The target is shikimate kinase from Vibrio, in a sequence that may be one domain of the protein.

Target sequence: MANRTLIFGNIGAGKSALAIKVSSITGQKHIELDELAWHDEQHSIAEKMQFLSSELQHLNTSGNWVAEGVFGQSLSKLMVKTTQVIFLDMPLLVCLNQLDKRYRNKLHVSDLERQKLWARSYYQRETANSYAYHNELFDRFSGHKIRISDAKSLKEFCTKLDRTKNAHNLTLID

Starting binder sequence: SEEEKRVEELKKKFKTPEEVVEALESMYKSAKEKGGSSPFLFPEFFDLPSVEQLISVYLYLEEQ

The two are predicted to dock like this:
Amino acid sequence: MANRTLIFGNIGAGKSALAIKVSSITGQKHIELDELAWHDEQHSIAEKMQFLSSELQHLNTSGNWVAEGVFGQSLSKLMVKTTQVIFLDMPLLVCLNQLDKRYRNKLHVSDLERQKLWARSYYQRETANSYAYHNELFDRFSGHKIRISDAKSLKEFCTKLDRTKNAHNLTLID
Amino acid sequence: SEEEKRVEELKKKFKTPEEVVEALESMYKSAKEKGGSSPFLFPEFFDLPSVEQLISVYLYLEEQ
């Protein structure tokens, strides 16, 4: 049985950290969907779009993966093959604090403030990268799905995940 | 919806993925000249409504 987990939510919500934990326990390959839209002065828009399309096509053919991102166009393309959805619907203050921790001393102050501004706009923007769009994806998904909205629920999920590893080996299937 | 209608209109205008990329590159160049900050440092460019619509069209054309 293939395990194809899709994690989405605001920037700063902890999607990558959760995906890394899932990957380390289950052996699912971690896929960073947003990487090409970010921090890459080496590639043209043409190269980024080609790679995105190729990666989405590859993921939709087979494999065990945990993919995570904010960009709803990528997320929606993977929904057909996704077996589990996790919406990291974390409070804005949590997202802002995690952005600060992640990027203080790594980004220029103005760049960090731009990221935080984008994080704040998540709840009011009308694009596929918005709270509204992510909520619609979550509501429409008919398979196994989990909404995580606070640190307690996140900790409980991680504890359950750790128990799965301890009770079975890395081949546990949902 | 009005968003879906806008995407459908763009599908009529663009015949190839390359045409969509040319439009995206033109928009990025214009934003960079006006803003002074690179959109690629933050994904704000890829969140502009018109850019989102073009990305949808690009992905559609790649599936054809």

Every structure and every binding outcome described here is computed; none has been measured in a laboratory.

What happens if the binder's F42, on its third helix, becomes a lysine? In the starting design this phenylalanine lies against the target's R114. The replacement, F42K, exchanges a flat, greasy ring for a long, positively charged chain. It is a poorer predicted binder than the starting design, which remains the running best. The binder settles in a different pose, and K42 has no lasting contact with the target. A likely reason is charge: lysine and R114 are both positive, so the new side chain has little to gain from its old neighbor.

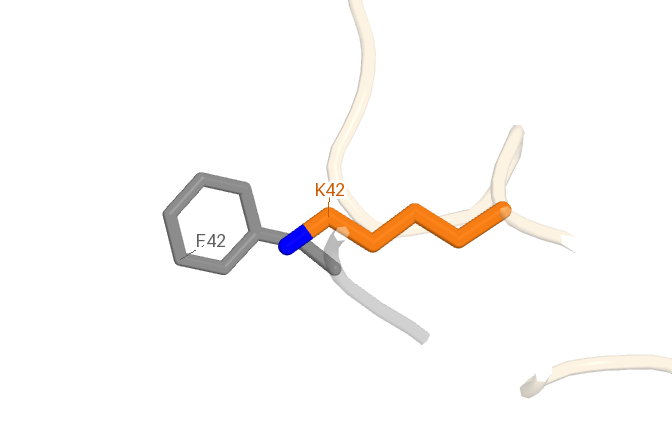
F42K, with the old side chain in gray and the new one in orange; target residues would be blue, but none is close enough to be drawn. Throughout, dashed lines are the polar contacts of just the one model drawn; the text goes by what most predictions agree on, which may be fewer bonds.

Now consider a residue that does not touch the target at all. L48 sits in the loop between the binder's third and fourth helices, with no lasting contact across the interface. How much can L48A, which trims it to a small alanine, matter? The replacement comes out far behind in the prediction, and the running best is unchanged. The model no longer settles on a placement it can trust. Since L48 has no target contact to lose, the cause probably lies within the binder, where a leucine's greasy bulk may help to hold the loop in shape.

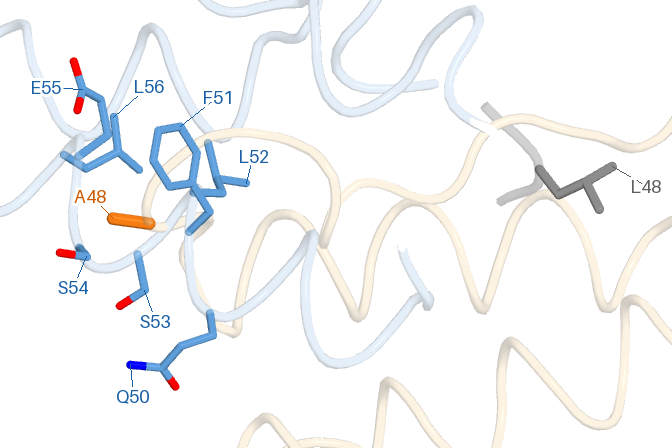
L48A laid onto the earlier design's pose, with the target's Q50, L52, S53 and L56 among the residues drawn.

What does the third helix gain or lose if L41, which rests on the target's H39, becomes a glutamine? L41Q keeps a side chain of moderate size but makes it polar. The prediction puts it far behind, so the running best stays as it was. Again no reliable placement emerges, so there are no new contacts to read. The plainest inference is that this position prefers a greasy side chain to a polar one, though the contacts alone cannot show why the loss is so large.

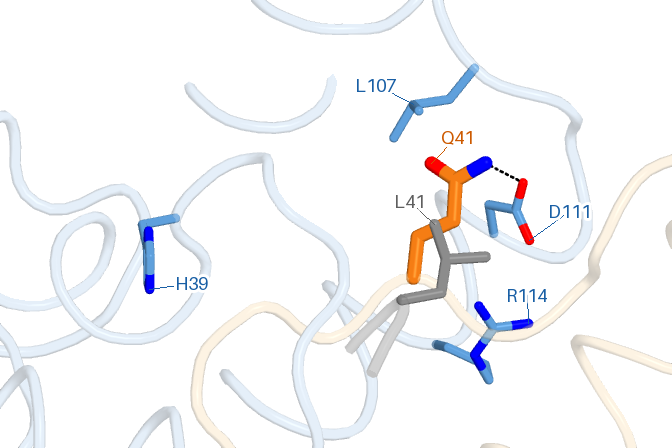
L41Q, with the target's H39, L107, D111 and R114 drawn.

Y58 sits on the binder's fourth helix and lies against the target's M49. Suppose it becomes a glutamate, Y58E: how does a negative charge fare in place of an aromatic ring? This design is predicted to destabilize the complex strongly, and the running best holds its place. The predicted pose is not dependable enough to assign E58 any contacts. The likely trouble is that M49 is greasy and offers a charged side chain no partner.

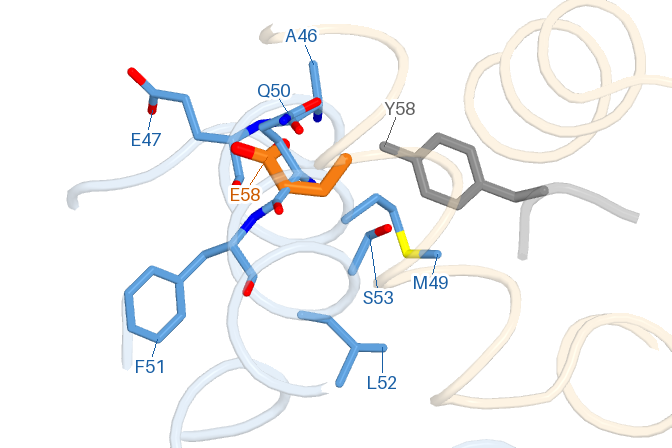
Y58E laid onto the earlier design's pose, with the target's M49, Q50, L52 and S53 among the residues drawn.

Back on the third helix, P43 touches the target's W118. What does a tyrosine do there instead? P43Y replaces a compact ring with a large aromatic one that also carries a hydroxyl group. It is computed to be favorable, and it becomes the running best. Y43 now reaches W38, F71 and W118. The pose shifts as well: S38 hydrogen-bonds to D111, P39 rests on D111 and F40 on Q115, while F42 leaves R114. A broad aromatic side chain probably suits a patch that is itself rich in aromatic rings, although the shift in pose may share the credit.

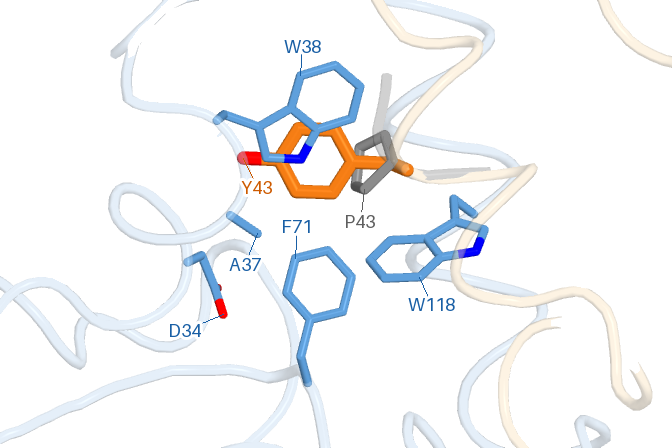
P43Y, with the target's D34, A37, W38, F71 and W118 drawn.

Next door, E44 forms a salt bridge with the target's R114. What follows if its charge is reversed, as in E44K? The replacement comes out far behind the running best, which stays in place. No trustworthy placement is found for the altered binder. Here the chemistry is simple: lysine and R114 are both positive, so an attraction has probably given way to a repulsion.

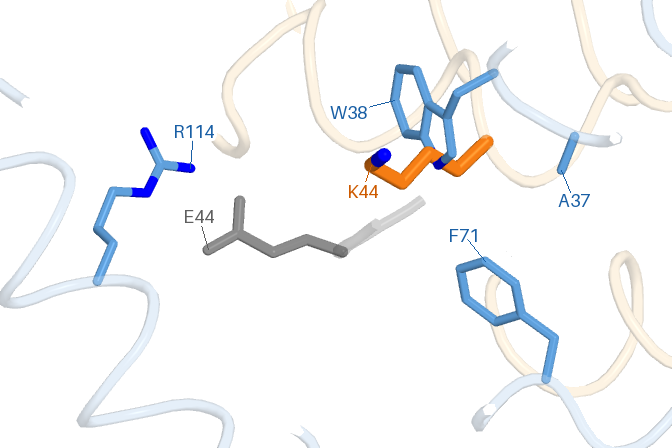
E44K laid onto the earlier design's pose, with the target's A37, W38, F71 and R114 drawn.

Two residues further along the helix, F46 touches the target's A37 and F71, and its backbone hydrogen-bonds to N129. Does the interface change much if the residue becomes a proline? The design carrying F46P is a poorer predicted binder, and the running best is retained. P46 keeps no lasting contact with the target, and the pose moves. E3, L41 and F42 find new neighbors in T127, F71 and I11, but P39, F40 and F42 give up their contacts with D111, Q115 and W38. The gains elsewhere apparently do not make up for the missing aromatic ring and backbone hydrogen bond.

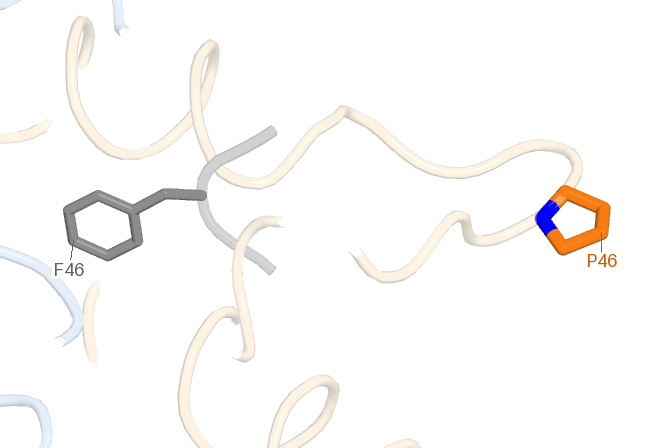
F46P, with the old binder laid onto the new pose; no target residue is close enough to be drawn.

Return to position 43, where the tyrosine now sits among W38, F71 and W118. Would a long, flexible, charged side chain do as well there? Y43K puts that to the test. It is computed to be strongly unfavorable, and the running best keeps its tyrosine. The model reaches no dependable pose. A lysine can lie along an aromatic ring, but it has no ring of its own, and this pocket of aromatic residues seems to reward one.

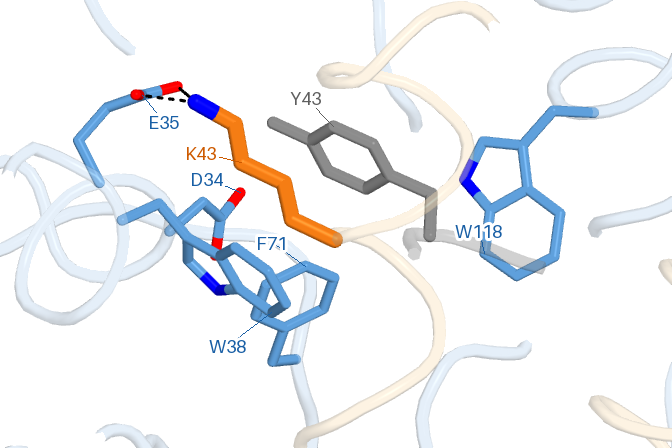
Y43K, with the target's D34, E35, W38, F71 and W118 drawn.

P39, in the loop leading into the third helix, rests on the target's D111. What if it too becomes a tyrosine, P39Y? In the prediction the change is close to neutral, and the running best is not replaced. Y39 makes only the lightest contact with D111. Elsewhere F46 reaches K48, the backbone of E52 hydrogen-bonds to Q73, and E62 hydrogen-bonds to S53, while Y58 loses its hydrogen bond to the backbone of Q50. These gains and losses may roughly cancel. A larger aromatic side chain is not automatically an improvement; it needs something to rest against.

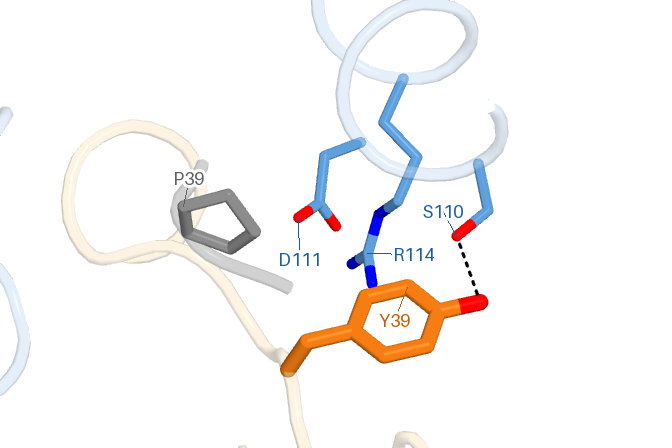
P39Y, with the old binder laid onto the new pose and the target's S110, D111 and R114 drawn.

On the fourth helix, L59 nestles among the target's L52, S53, L56 and K77. Leucine and methionine are both greasy and similar in size, so is L59M a small matter? This design is predicted to destabilize the complex by a wide margin, leaving the running best as it was. M59 holds no lasting contact with the target, and the pose shifts. S38 loses its hydrogen bond to D111, and P49 and E52 both come away from T127. Because both side chains are greasy, polarity cannot explain the result; the difference in shape, branched against straight, is the likelier cause.

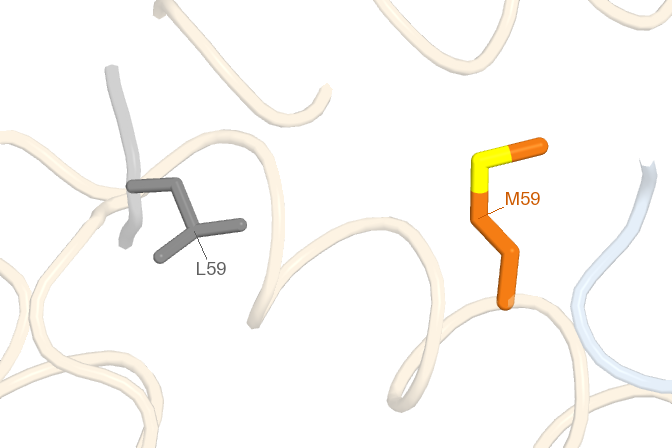
L59M, with the old binder laid onto the new pose; no target residue is close enough to be drawn.

One turn earlier, I55 touches the target's M49 and Q73. What does a bigger greasy side chain bring, if the residue becomes a phenylalanine, I55F? It comes out far behind in the prediction, so the isoleucine stays in the running best. Yet F55 keeps both neighbors and adds L52. The losses are elsewhere: the backbone hydrogen bond from F46 to N129, the contact of P49 with T127, and the hydrogen bond from Y58 to the backbone of Q50. The larger ring may crowd its surroundings, but the contacts do not fully explain so large a drop.

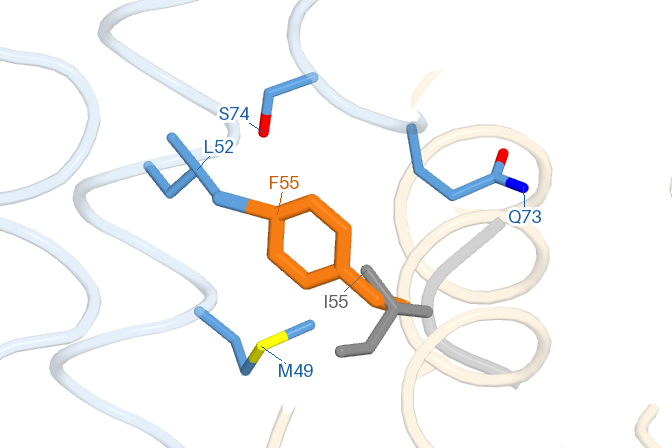
I55F, with the target's M49, L52, Q73 and S74 drawn.

Y58 now does more than lie against M49: it also hydrogen-bonds to Q50, through both that residue's side chain and its backbone. How much rests on the hydroxyl group alone? Y58F removes it and leaves the ring. The replacement is a far poorer predicted binder, and the running best keeps its tyrosine. F58 has no lasting contact with the target, the pose shifts, and L59 lets go of S53. Since the ring is retained, the lost hydrogen bonds are the natural explanation.

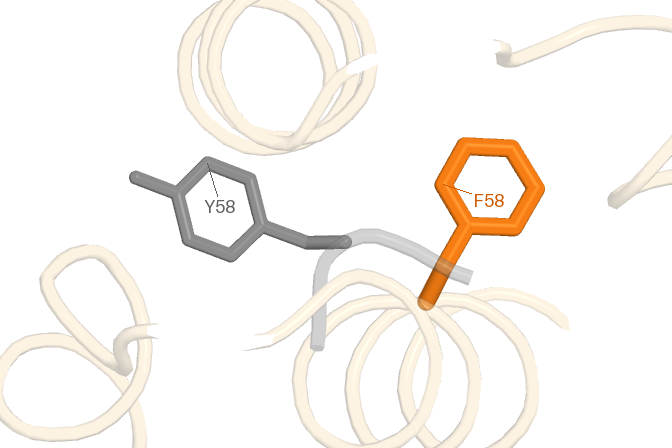
Y58F, with the old binder laid onto the new pose; no target residue is close enough to be drawn.

What about F42K a second time, now that Y43 sits beside it? In the running best, F42 lies against W38 and K48 rather than R114, so the same replacement meets different surroundings. This time it is predicted to stabilize the complex, and it becomes the running best. K42 forms a salt bridge with E35 and stays against W38. E3 gains a hydrogen bond to Q73 and a contact with Y133, and F45 reaches W38, while P49 and E52 lose their contacts with T127 and E52 its hydrogen bond to the backbone of A128. The likely gain is the pairing of opposite charges, which did not form when lysine was placed beside P43.

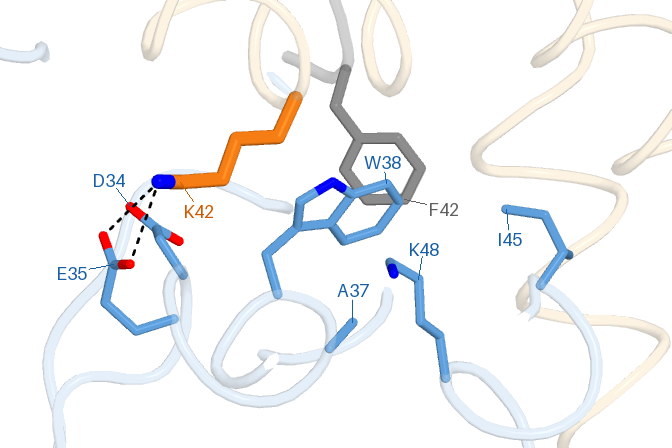
F42K in the design that carries Y43, with the target's D34, E35, A37, W38, I45 and K48 drawn.

Near the end of the fourth helix, E62 touches the target's S53. Does its negative charge matter, or will a positive one serve, as in E62K? The prediction finds little difference, and the running best stands. K62 still touches S53, hydrogen-bonds to Q50, and makes a backbone hydrogen bond to Q57. Y58 also gains S53, but D47 leaves R125, and E52 loses its hydrogen bond to the backbone of Q73. With no charged partner for either side chain among these contacts, it is reasonable that the sign of the charge counts for little.

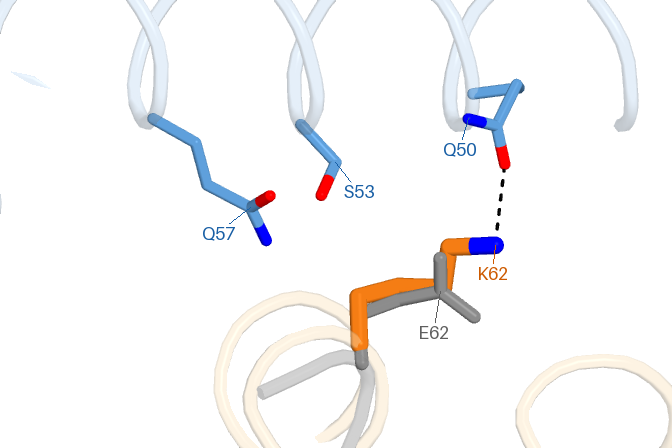
E62K, with the target's Q50, S53 and Q57 drawn.

E3, on the first helix, hydrogen-bonds to the target's Q73 and touches Y133. Can an arginine take its place? E3R brings a longer side chain and the opposite charge. It is computed to be strongly unfavorable, and the running best keeps E3. No reliable placement is found, so its contacts cannot be compared. Size, charge or both may be at fault, and this replacement alone cannot separate them.

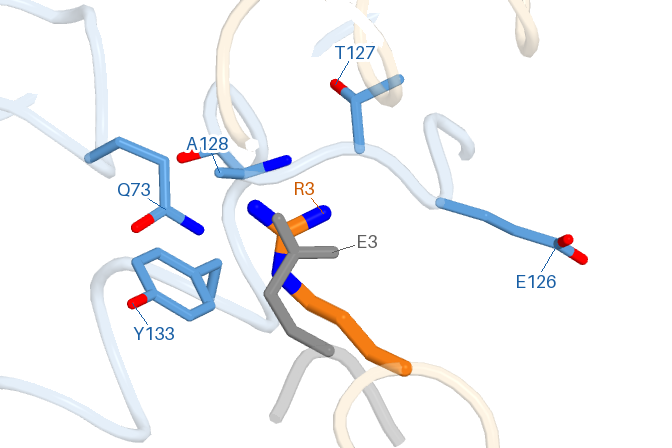
E3R laid onto the earlier design's pose, with the target's Q73, E126, T127, A128 and Y133 drawn.

Finally, E44 and its salt bridge with R114 again: if a positive charge is not the substitute, what of a large, uncharged ring? E44F offers one, close to both R114 and W118. It too comes out far behind in the prediction, and the running best is unchanged. F44 does touch R114 and W118, but the salt bridge is gone, E3 leaves Y133, D47 leaves R125, and E52 loses its hydrogen bond to the backbone of Q73. Contact with R114 is evidently not enough; the negative charge is probably what counts.

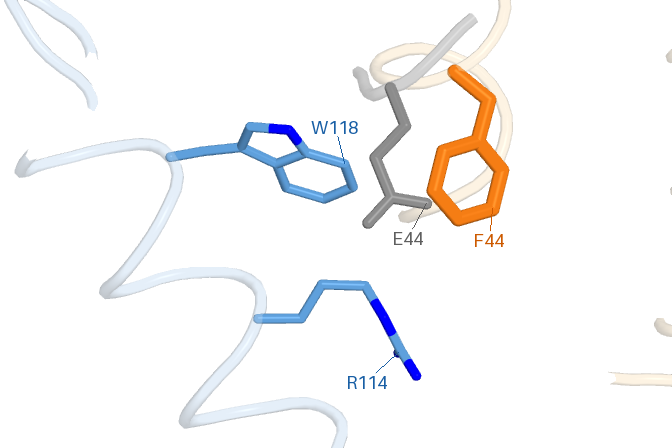
E44F, with the target's R114 and W118 drawn.

The overall best is therefore the starting design with two replacements, P43Y and then F42K, and it is predicted to bind far better than the start.

Final binder sequence: SEEEKRVEELKKKFKTPEEVVEALESMYKSAKEKGGSSPFLKYEFFDLPSVEQLISVYLYLEEQ

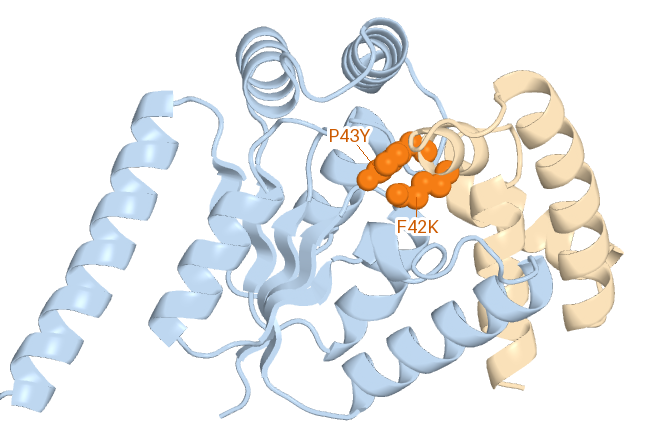
The whole final complex, with the target in pale blue, the binder in pale orange, and the side chains that differ from the start, K42 and Y43, as orange spheres.

What, then, does this target want from a binder? The predictions favor a third helix that meets the aromatic patch around W38, F71 and W118 with rings of its own. Position 43 does best with tyrosine, ahead of proline and far ahead of lysine, and position 46 favors phenylalanine over proline. Beside them, position 44 calls for a negative charge to pair with R114; neither a positive charge nor an uncharged ring replaces it. Position 42 favors lysine facing E35, but only once Y43 is present, so that lesson depends on its setting.

The fourth helix needs closer fitting. Position 58 favors tyrosine, which offers both a ring for M49 and a hydroxyl group for hydrogen bonding near Q50. Positions 55 and 59 favor isoleucine and leucine, and other greasy side chains are not safe substitutes there. On the first helix, glutamate is preferred to arginine at position 3. L41 and L48 also look worth keeping, though the reasons are less visible in the contacts. Positions 39 and 62 appear more tolerant.

The things to avoid are a positive charge facing R114, a charged side chain in place of the ring at 43 or 58, and the assumption that more contact means stronger predicted binding: I55F gains a neighbor and still falls far behind. It also pays to try a replacement again after its surroundings change, since F42K loses in one setting and wins in another.